# Side-chain swaps in a nanobody against a Mucilaginibacter thioesterase

The starting design was a 120-residue nanobody (VHH) that could not be placed reliably on its target, a thioesterase from Mucilaginibacter. All structures and binding outcomes here are computed predictions, with no experiment behind them.

Target sequence: MEELTICYEYDFALTVRKKNGRLYKNHHIGAIGISFSTALFDAYTILKKQKCEILAINHVKAKSIAFAFDKDGAAVKISLKDRPPVMPDDYEKELSRLPKKH

Starting nanobody: QVQLQESGGGLVQPGGSLRLSCAASGSVFNIVLTGWYRQAPGKQREQVATITINGRTNYADSVKGRFTISRDNAKNTVYLQMNSLKPEDTAVYYCNAKRLTYETIVEDSWGQGTQVTVSS

The predicted pose of the binder on its target:
């Protein structure tokens, strides 16, 4: 019997510089991770491929979810409405942990 | 995406041992399950061993007590130690990683496979 894996869905509202050089202050991107840091890194990786630079985290919505794997290895996503998500104390500290490229 | 590279396969006599390695690169964060599968000619691919992000392992009955899955997080590498090998263990062994993504529930990544042949 597979145990549930707890993870978190985040909706990041970011200030980004897109590849055309323009600044977008409320760019929303969804991400999922076992922690805030891994989810933020997922968003960073997507945006880096699009040649977008994250300048700030303005707002984050989050919820807890769980995954189970059935007998064939397929994942089933389960929403955990009553479990508060893990949120960091300091968005700027989390952002400073991302790789920097100039 | 995650790129997986298997190594360590080969030809071995019955009773022998091999250690398979699966090195992960690329987007290696959010991997929640990594495992080994095998496919012999004319047969369906079957799960051999898995290890979760929490370190919980699961084994096929046919390999329990003989095979051990382990992980080195610093190297992003998963190992399958195969002892007391039998001719029925002959197969192509594939590494699989399941990564959480926002767009899909789970993204599967597969290696290209490594041949294990157990023969007298």
């Amino acid at each position: 019997m597979e145990e549930l894996t707890i993870c978190y869905e985040y909706d990041f509202a970011l200030t980004v510089r897109k590849k055309n050089g323009r600044l977008y202050k409320n760019h929303h991107i969804g991400a999922i991770g076992i922690s805030f840091s891994t989810a933020l890194f997922d968003a960073y990786t997507i945006l880096k491929k699009q040649k977008c630079e994250i300048l700030a985290i303005n707002h984050v919505k989050a919820k807890s979810i769980a995954f189970a794997f059935d007998k064939d290895g397929a994942a089933v996503k389960i929403s955990l409405k009553d479990r508060p998500p893990v949120m960091p104390d300091d968005y700027e500290k989390e952002l400073s942990r991302l790789p920097k490229k100039h | 995406q995650v790129q997986l590279q298997e190594s360590g396969g080969g030809l071995v006599q019955p009773g022998g041992s091999l250690r398979l390695s699966c090195a992960a690169s690329g987007s290696v964060f959010n991997i929640v399950l990594t495992g080994w599968y095998r496919q012999a000619p004319g047969k369906q691919r079957e799960q051999v061993a898995t290890i979760t992000i929490n370190g919980r392992t699961n084994y096929a009955d046919s390999v329990k007590g003989r095979f051990t899955i382990s992980r080195d997080n610093a190297k992003n590498t998963v190992y399958l130690q195969m002892n007391s090998l039998k001719p029925e263990d002959t197969a192509v062994y594939y590494c699989n990683a399941k990564r959480l993504t926002y767009e899909t529930i789970v993204e599967d990544s597969w290696g290209q496979g490594t041949q294990v042949t157990v023969s007298s």

Residues are numbered sequentially along each chain, not by an antibody scheme. Each candidate was made from the template, meaning the best design up to that point.

## 1. Proline in place of Leu33

Predicted binding fell with proline in place of Leu33, in the binder's CDR1 loop. Neither design had a dependable pose, so no contact explains the loss. Proline restricts the backbone and removes an amide hydrogen, which may have disturbed the loop. The starting design remained the template.

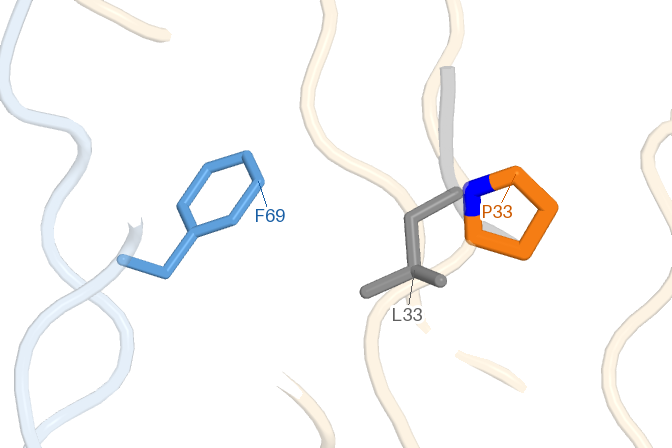
Proline in place of Leu33 near target Phe69, with the old side chain gray, the new one orange and target residues blue. Each close-up shows one of several predicted models, with close polar atoms joined by dashes; the discussion ignores those that don't recur across predictions.

## 2. Histidine in place of Arg99, isoleucine in place of Thr101

The outcome of putting histidine at 99 and isoleucine at 101, both in CDR3, was a predicted loss of binding. The pair removed a positive charge and a hydroxyl, but with the pose still uncertain, neither could be tied to the result. Both swaps were dropped.

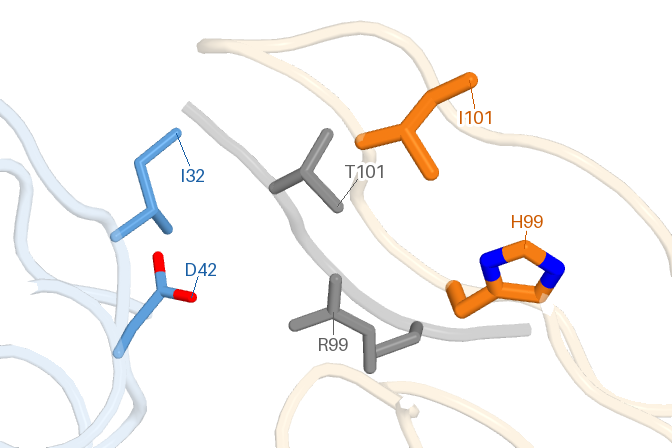
Histidine in place of Arg99 and isoleucine in place of Thr101, with target Ile32 and Asp42.

## 3. Valine in place of Phe29

When the binder took on valine in place of Phe29 in CDR1, the result was essentially no change in predicted binding. Trading an aromatic ring for a small branched side chain left the placement unresolved, and the template kept phenylalanine.

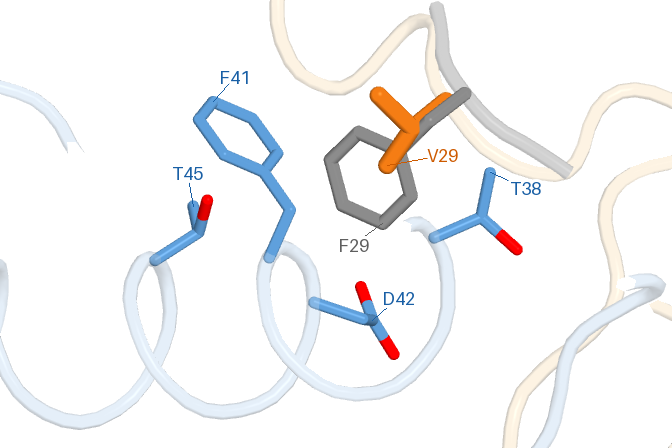
Valine in place of Phe29, with target Thr38, Phe41, Asp42 and Thr45.

## 4. Glutamate in place of Phe29, glutamine in place of Tyr102

With glutamate engineered in at 29 in CDR1 and glutamine at 102 in CDR3, the binder was modelled as a looser partner. Replacing two aromatic rings with flexible polar groups may have removed useful packing surface, though there was no reliable pose to check this against. Neither swap was kept.

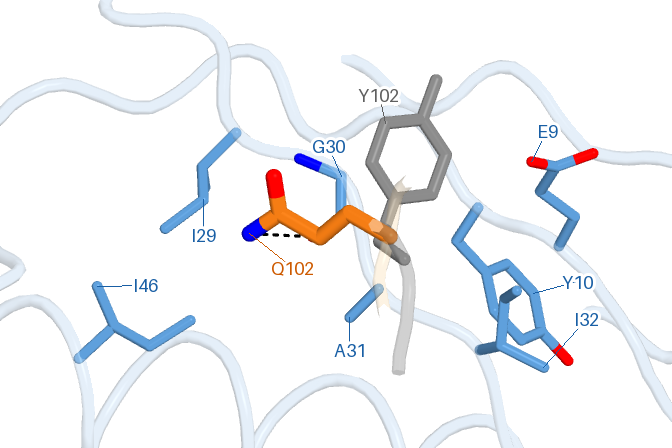
Glutamine in place of Tyr102, with target residues including Glu9, Gly30, Ala31 and Ile32.

## 5. Leucine in place of Ile105

With leucine in place of Ile105 in CDR3, the binder outperformed the template in predicted binding. A well-defined pose emerged, in which Leu105 lay against Phe67 and Ala75 on the target's strands. Both side chains are hydrophobic and equal in size, but leucine branches one carbon farther from the backbone, a shape that probably suited this surface better. The candidate became the template.

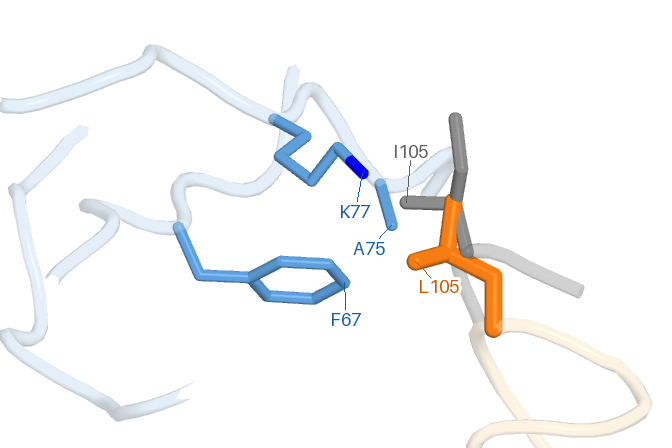
Leucine in place of Ile105, with target Phe67, Ala75 and Lys77.

## 6. Lysine in place of Leu105, methionine in place of Val106

Predicted binding after putting lysine at 105 and methionine at 106 was reduced. In the template, these CDR3 neighbours together covered target Phe67, Phe69 and Ala75, whereas the candidate had no settled placement. A charge on that nonpolar patch could be costly, and the longer methionine might have crowded it, but the two effects could not be separated. The template stood.

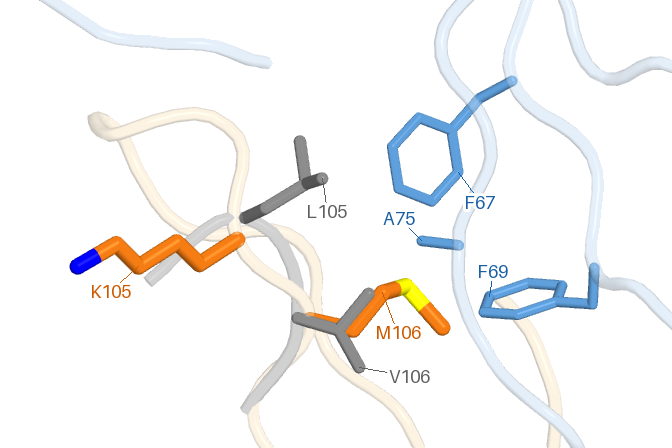
Lysine in place of Leu105 and methionine in place of Val106, laid onto the earlier design's pose beside target Phe67, Phe69 and Ala75.

## 7. Histidine in place of Phe29

The outcome of histidine in place of Phe29 was a gain in predicted binding. Like phenylalanine, it rested against Thr38 and Phe41 on a target helix, while the binder's Asn30 lost its hydrogen bond to target Thr38. These contacts do not account for the gain, although a polar ring might better suit a site close to the target's acidic Asp42. His29 was carried forward.

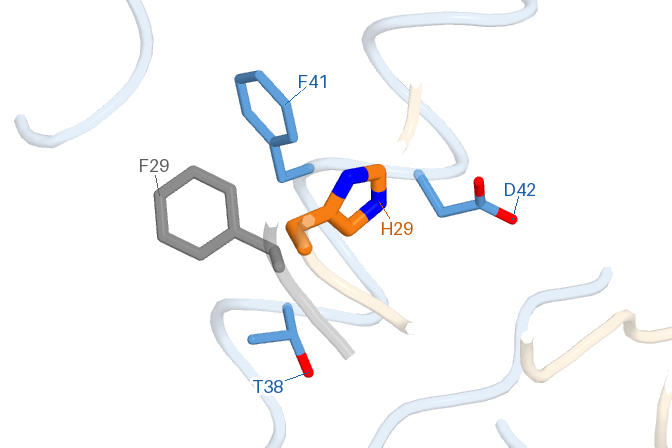
Histidine in place of Phe29, with target Thr38, Phe41 and Asp42.

## 8. Valine in place of Asn54, tyrosine in place of Lys98

When the binder took on valine at 54 in CDR2 and tyrosine at 98 in CDR3, the result was a large predicted loss of binding. Asn54 had hydrogen-bonded to target Glu3. Lys98 had lain along target Phe69 and Gly73 and hydrogen-bonded to the latter's backbone.

The candidate could no longer be placed with confidence. Valine's side chain cannot hydrogen-bond, and a rigid tyrosine may not follow lysine's path, so either swap could have been responsible. Both were discarded.

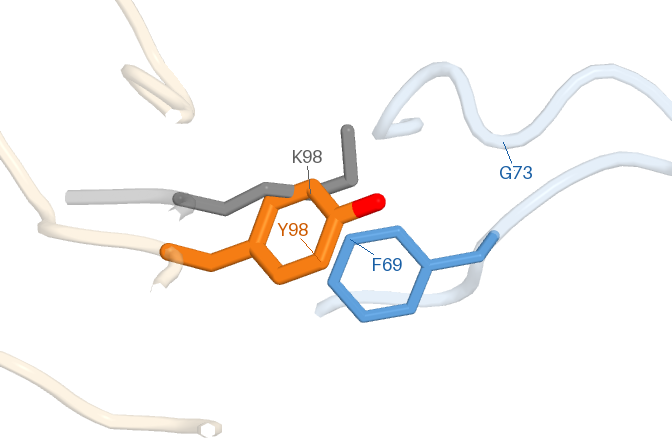
Tyrosine in place of Lys98, with target Phe69 and Gly73.

## 9. Serine in place of Thr52, tyrosine in place of Asn54

With serine at 52 and tyrosine at 54 engineered into CDR2, the binder was predicted to be a tighter partner. Ser52 kept threonine's hydrogen bond to target Glu3 but gave up its packing there. Tyr54 exchanged asparagine's hydrogen bond to Glu3 for packing against target Glu3 and Thr5 and a hydrogen bond to the backbone of target Ile6.

A broad ring with a polar tip plausibly suits this exposed strand, though the swaps were not tested separately. Both entered the template.

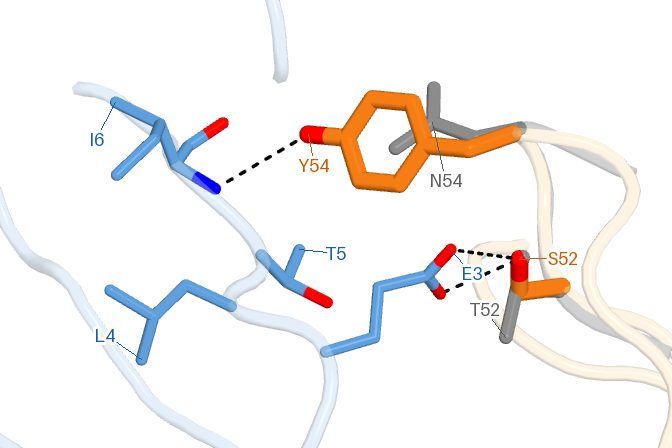
Serine in place of Thr52 and tyrosine in place of Asn54, with target Glu3, Leu4, Thr5 and Ile6.

## 10. Histidine in place of Tyr54, glycine in place of Tyr102

With histidine at 54 and glycine at 102, the binder fell far below the template in predicted binding. His54 only grazed target Thr5 and made no bond to the Ile6 backbone. Tyr102 had covered target Glu9, Gly30 and Ala31, whereas Gly102 made a backbone hydrogen bond to target Asp42.

CDR3 appeared to shift toward the target's helix. Binder Thr101 also bonded to Asp42, and binder Glu103 met target Ile46 and formed a salt bridge with target Lys49. Binder Leu100 lost contact with target Gly33. The new contacts apparently did not make up for the two tyrosines, and the template was retained.

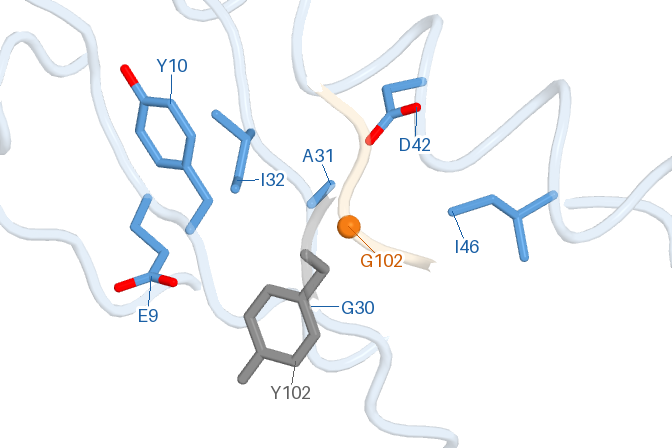
Glycine in place of Tyr102, with target residues including Glu9, Gly30, Ala31, Asp42 and Ile46.

## 11. Alanine in place of Val106

Computed binding with alanine in place of Val106 was reduced. Valine had spanned target Phe67, Phe69 and Ala75, but alanine reached only Phe69. Binder Val32 picked up contact with Phe67, and binder Leu105 with Ala75, yet a lone methyl group probably left the patch underfilled. Valine stayed.

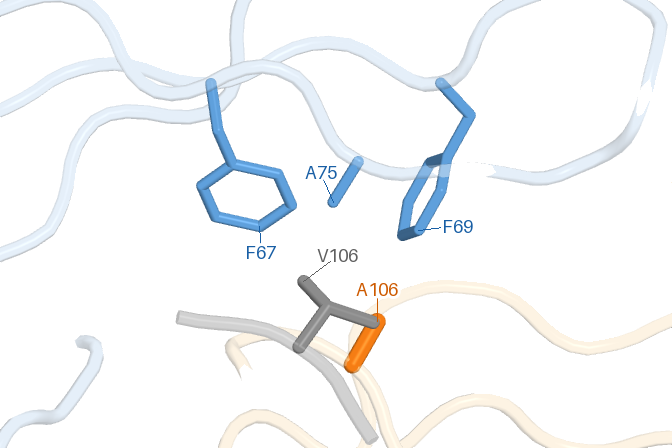
Alanine in place of Val106, with target Phe67, Phe69 and Ala75.

## 12. Lysine in place of Arg56

The outcome of lysine in place of Arg56 in CDR2 was no real change in predicted binding. Lysine preserved the positive charge and the packing against target Glu3, but lost the hydrogen bond to the backbone of target Met1. That bond, at the very end of the chain, seemed to contribute little. The template kept arginine.

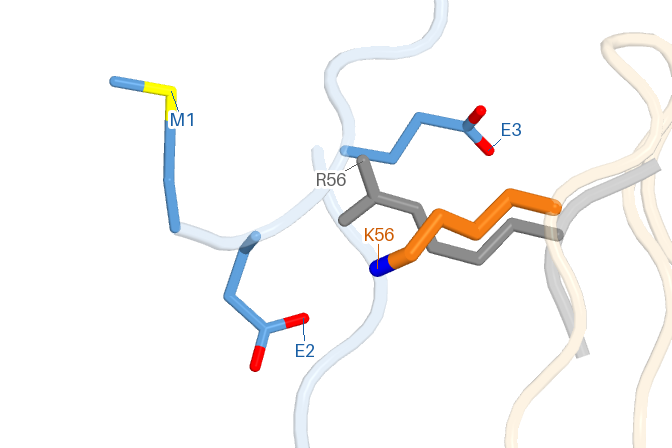
Lysine in place of Arg56, with target Met1, Glu2 and Glu3.

## 13. Asparagine in place of Arg56

When the binder took on asparagine in place of Arg56, expected binding stayed about the same. Asparagine still leaned on target Glu3 and hydrogen-bonded to it instead of to the Met1 backbone. A positive charge therefore appeared unnecessary here, despite the acidic neighbour. The swap was not adopted.

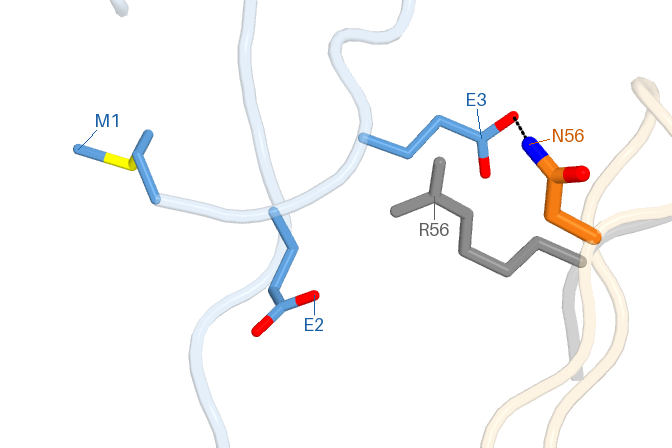
Asparagine in place of Arg56, with target Met1, Glu2 and Glu3.

## 14. Tyrosine in place of Arg56, tryptophan in place of Leu100

With tyrosine engineered in at 56 and tryptophan at 100, the binder was modelled as a much looser partner. Arg56 had contacted target Met1 and Glu3, and Leu100 in CDR3 had nestled among target Cys7, Gly33, Ile34 and Phe67. The candidate had no trustworthy pose.

Because position 56 had tolerated other swaps, crowding by the bulky tryptophan is the likelier cause, although the tyrosine was never tested alone. Both were dropped.

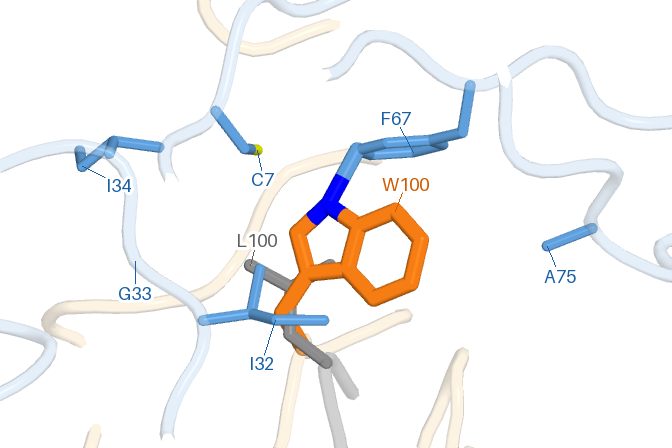
Tryptophan in place of Leu100, with target residues including Cys7, Gly33, Ile34 and Phe67.

## 15. Isoleucine in place of Leu105

With isoleucine back in place of Leu105, the binder underperformed the template in predicted binding. Leucine lay against target Phe67 and Lys77 in this template. Isoleucine kept Phe67 but touched target Ile32 instead of Lys77. As in candidate 5, the position of the branch seemed to matter beyond hydrophobicity alone, and leucine stayed.

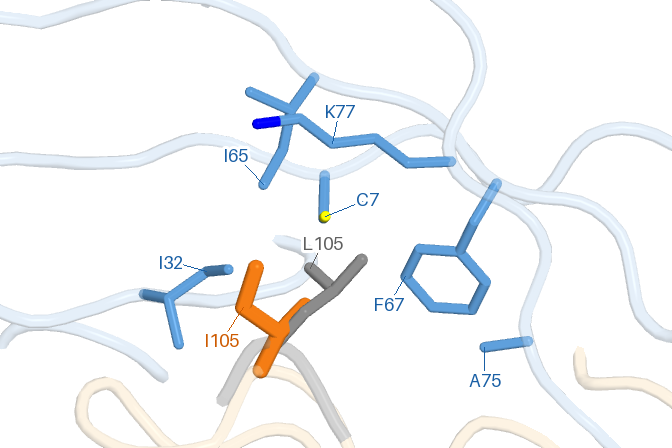
Isoleucine in place of Leu105, with target residues including Ile32, Phe67 and Lys77.

## 16. Isoleucine in place of Val106

Predicted binding with isoleucine in place of Val106 was about unchanged. Isoleucine held on to target Phe67 and Phe69 but not Ala75. Set beside the alanine result, this suggested that reaching both rings mattered and that an extra carbon added nothing. The template kept valine.

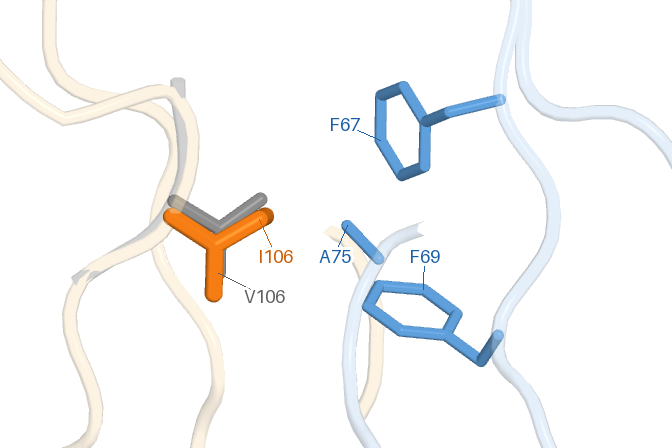
Isoleucine in place of Val106, with target Phe67, Phe69 and Ala75.

## 17. Isoleucine in place of Thr57, asparagine in place of Thr101

The outcome of isoleucine at 57 in CDR2 and asparagine at 101 in CDR3 was a predicted gain in binding. Position 57 had no consistent contact with the target before or after, and position 101 only brushed target Ile32 in both designs. The contacts thus leave the gain unexplained, though an effect on loop shape is possible. Both swaps were kept.

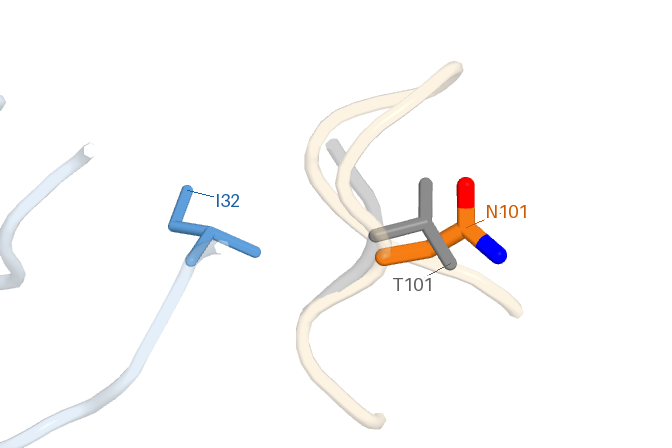
Asparagine in place of Thr101, with target Ile32.

## The resulting design

Candidate 17 was the best overall, with a confidently modelled interface and far better predicted binding than the start. It differed from the starting design in carrying His29, Ser52, Tyr54, Ile57, Asn101 and Leu105.

Final sequence: QVQLQESGGGLVQPGGSLRLSCAASGSVHNIVLTGWYRQAPGKQREQVATISIYGRINYADSVKGRFTISRDNAKNTVYLQMNSLKPEDTAVYYCNAKRLNYETLVEDSWGQGTQVTVSS

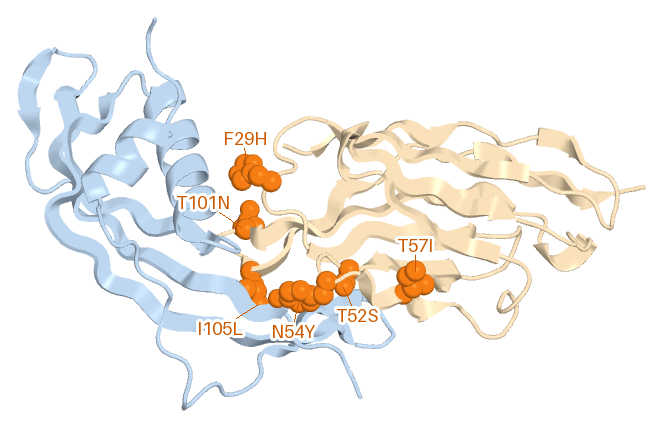
The whole final complex, with the target pale blue, the binder pale orange and the side chains that differ from the start as orange spheres.

## What this target wants from a binder

The predictions favored medium-sized aliphatic side chains in CDR3, fitted to the nonpolar surface around target Phe67 and Phe69. That meant leucine at 100, leucine over isoleucine at 105, and valine or isoleucine at 106. Around this core, the best design had Lys98 reaching the backbone of target Gly73, and Tyr102 covering target Glu9 and Gly30 through Ile32.

Elsewhere they favored side chains able to hydrogen-bond. In the final model, His29 lay on the target helix and bonded to its Asp42, which also formed a salt bridge with binder Arg99. Binder Asn30, never varied, bonded to target Thr38 and Asp42 and to the backbone of Ile32 and Ile34. In CDR2, Ser52 paired with Tyr54 was preferred along the target's N-terminal stretch, while position 56 accepted arginine, lysine or asparagine. Ile57 and Asn101 helped as a pair, with little direct contact.

The predictions argued against proline at binder position 33 and alanine at 106. On the less direct evidence of paired swaps, they also disfavored a charge at 105, bulky aromatics at 98 or 100, and the loss of the ring at 102.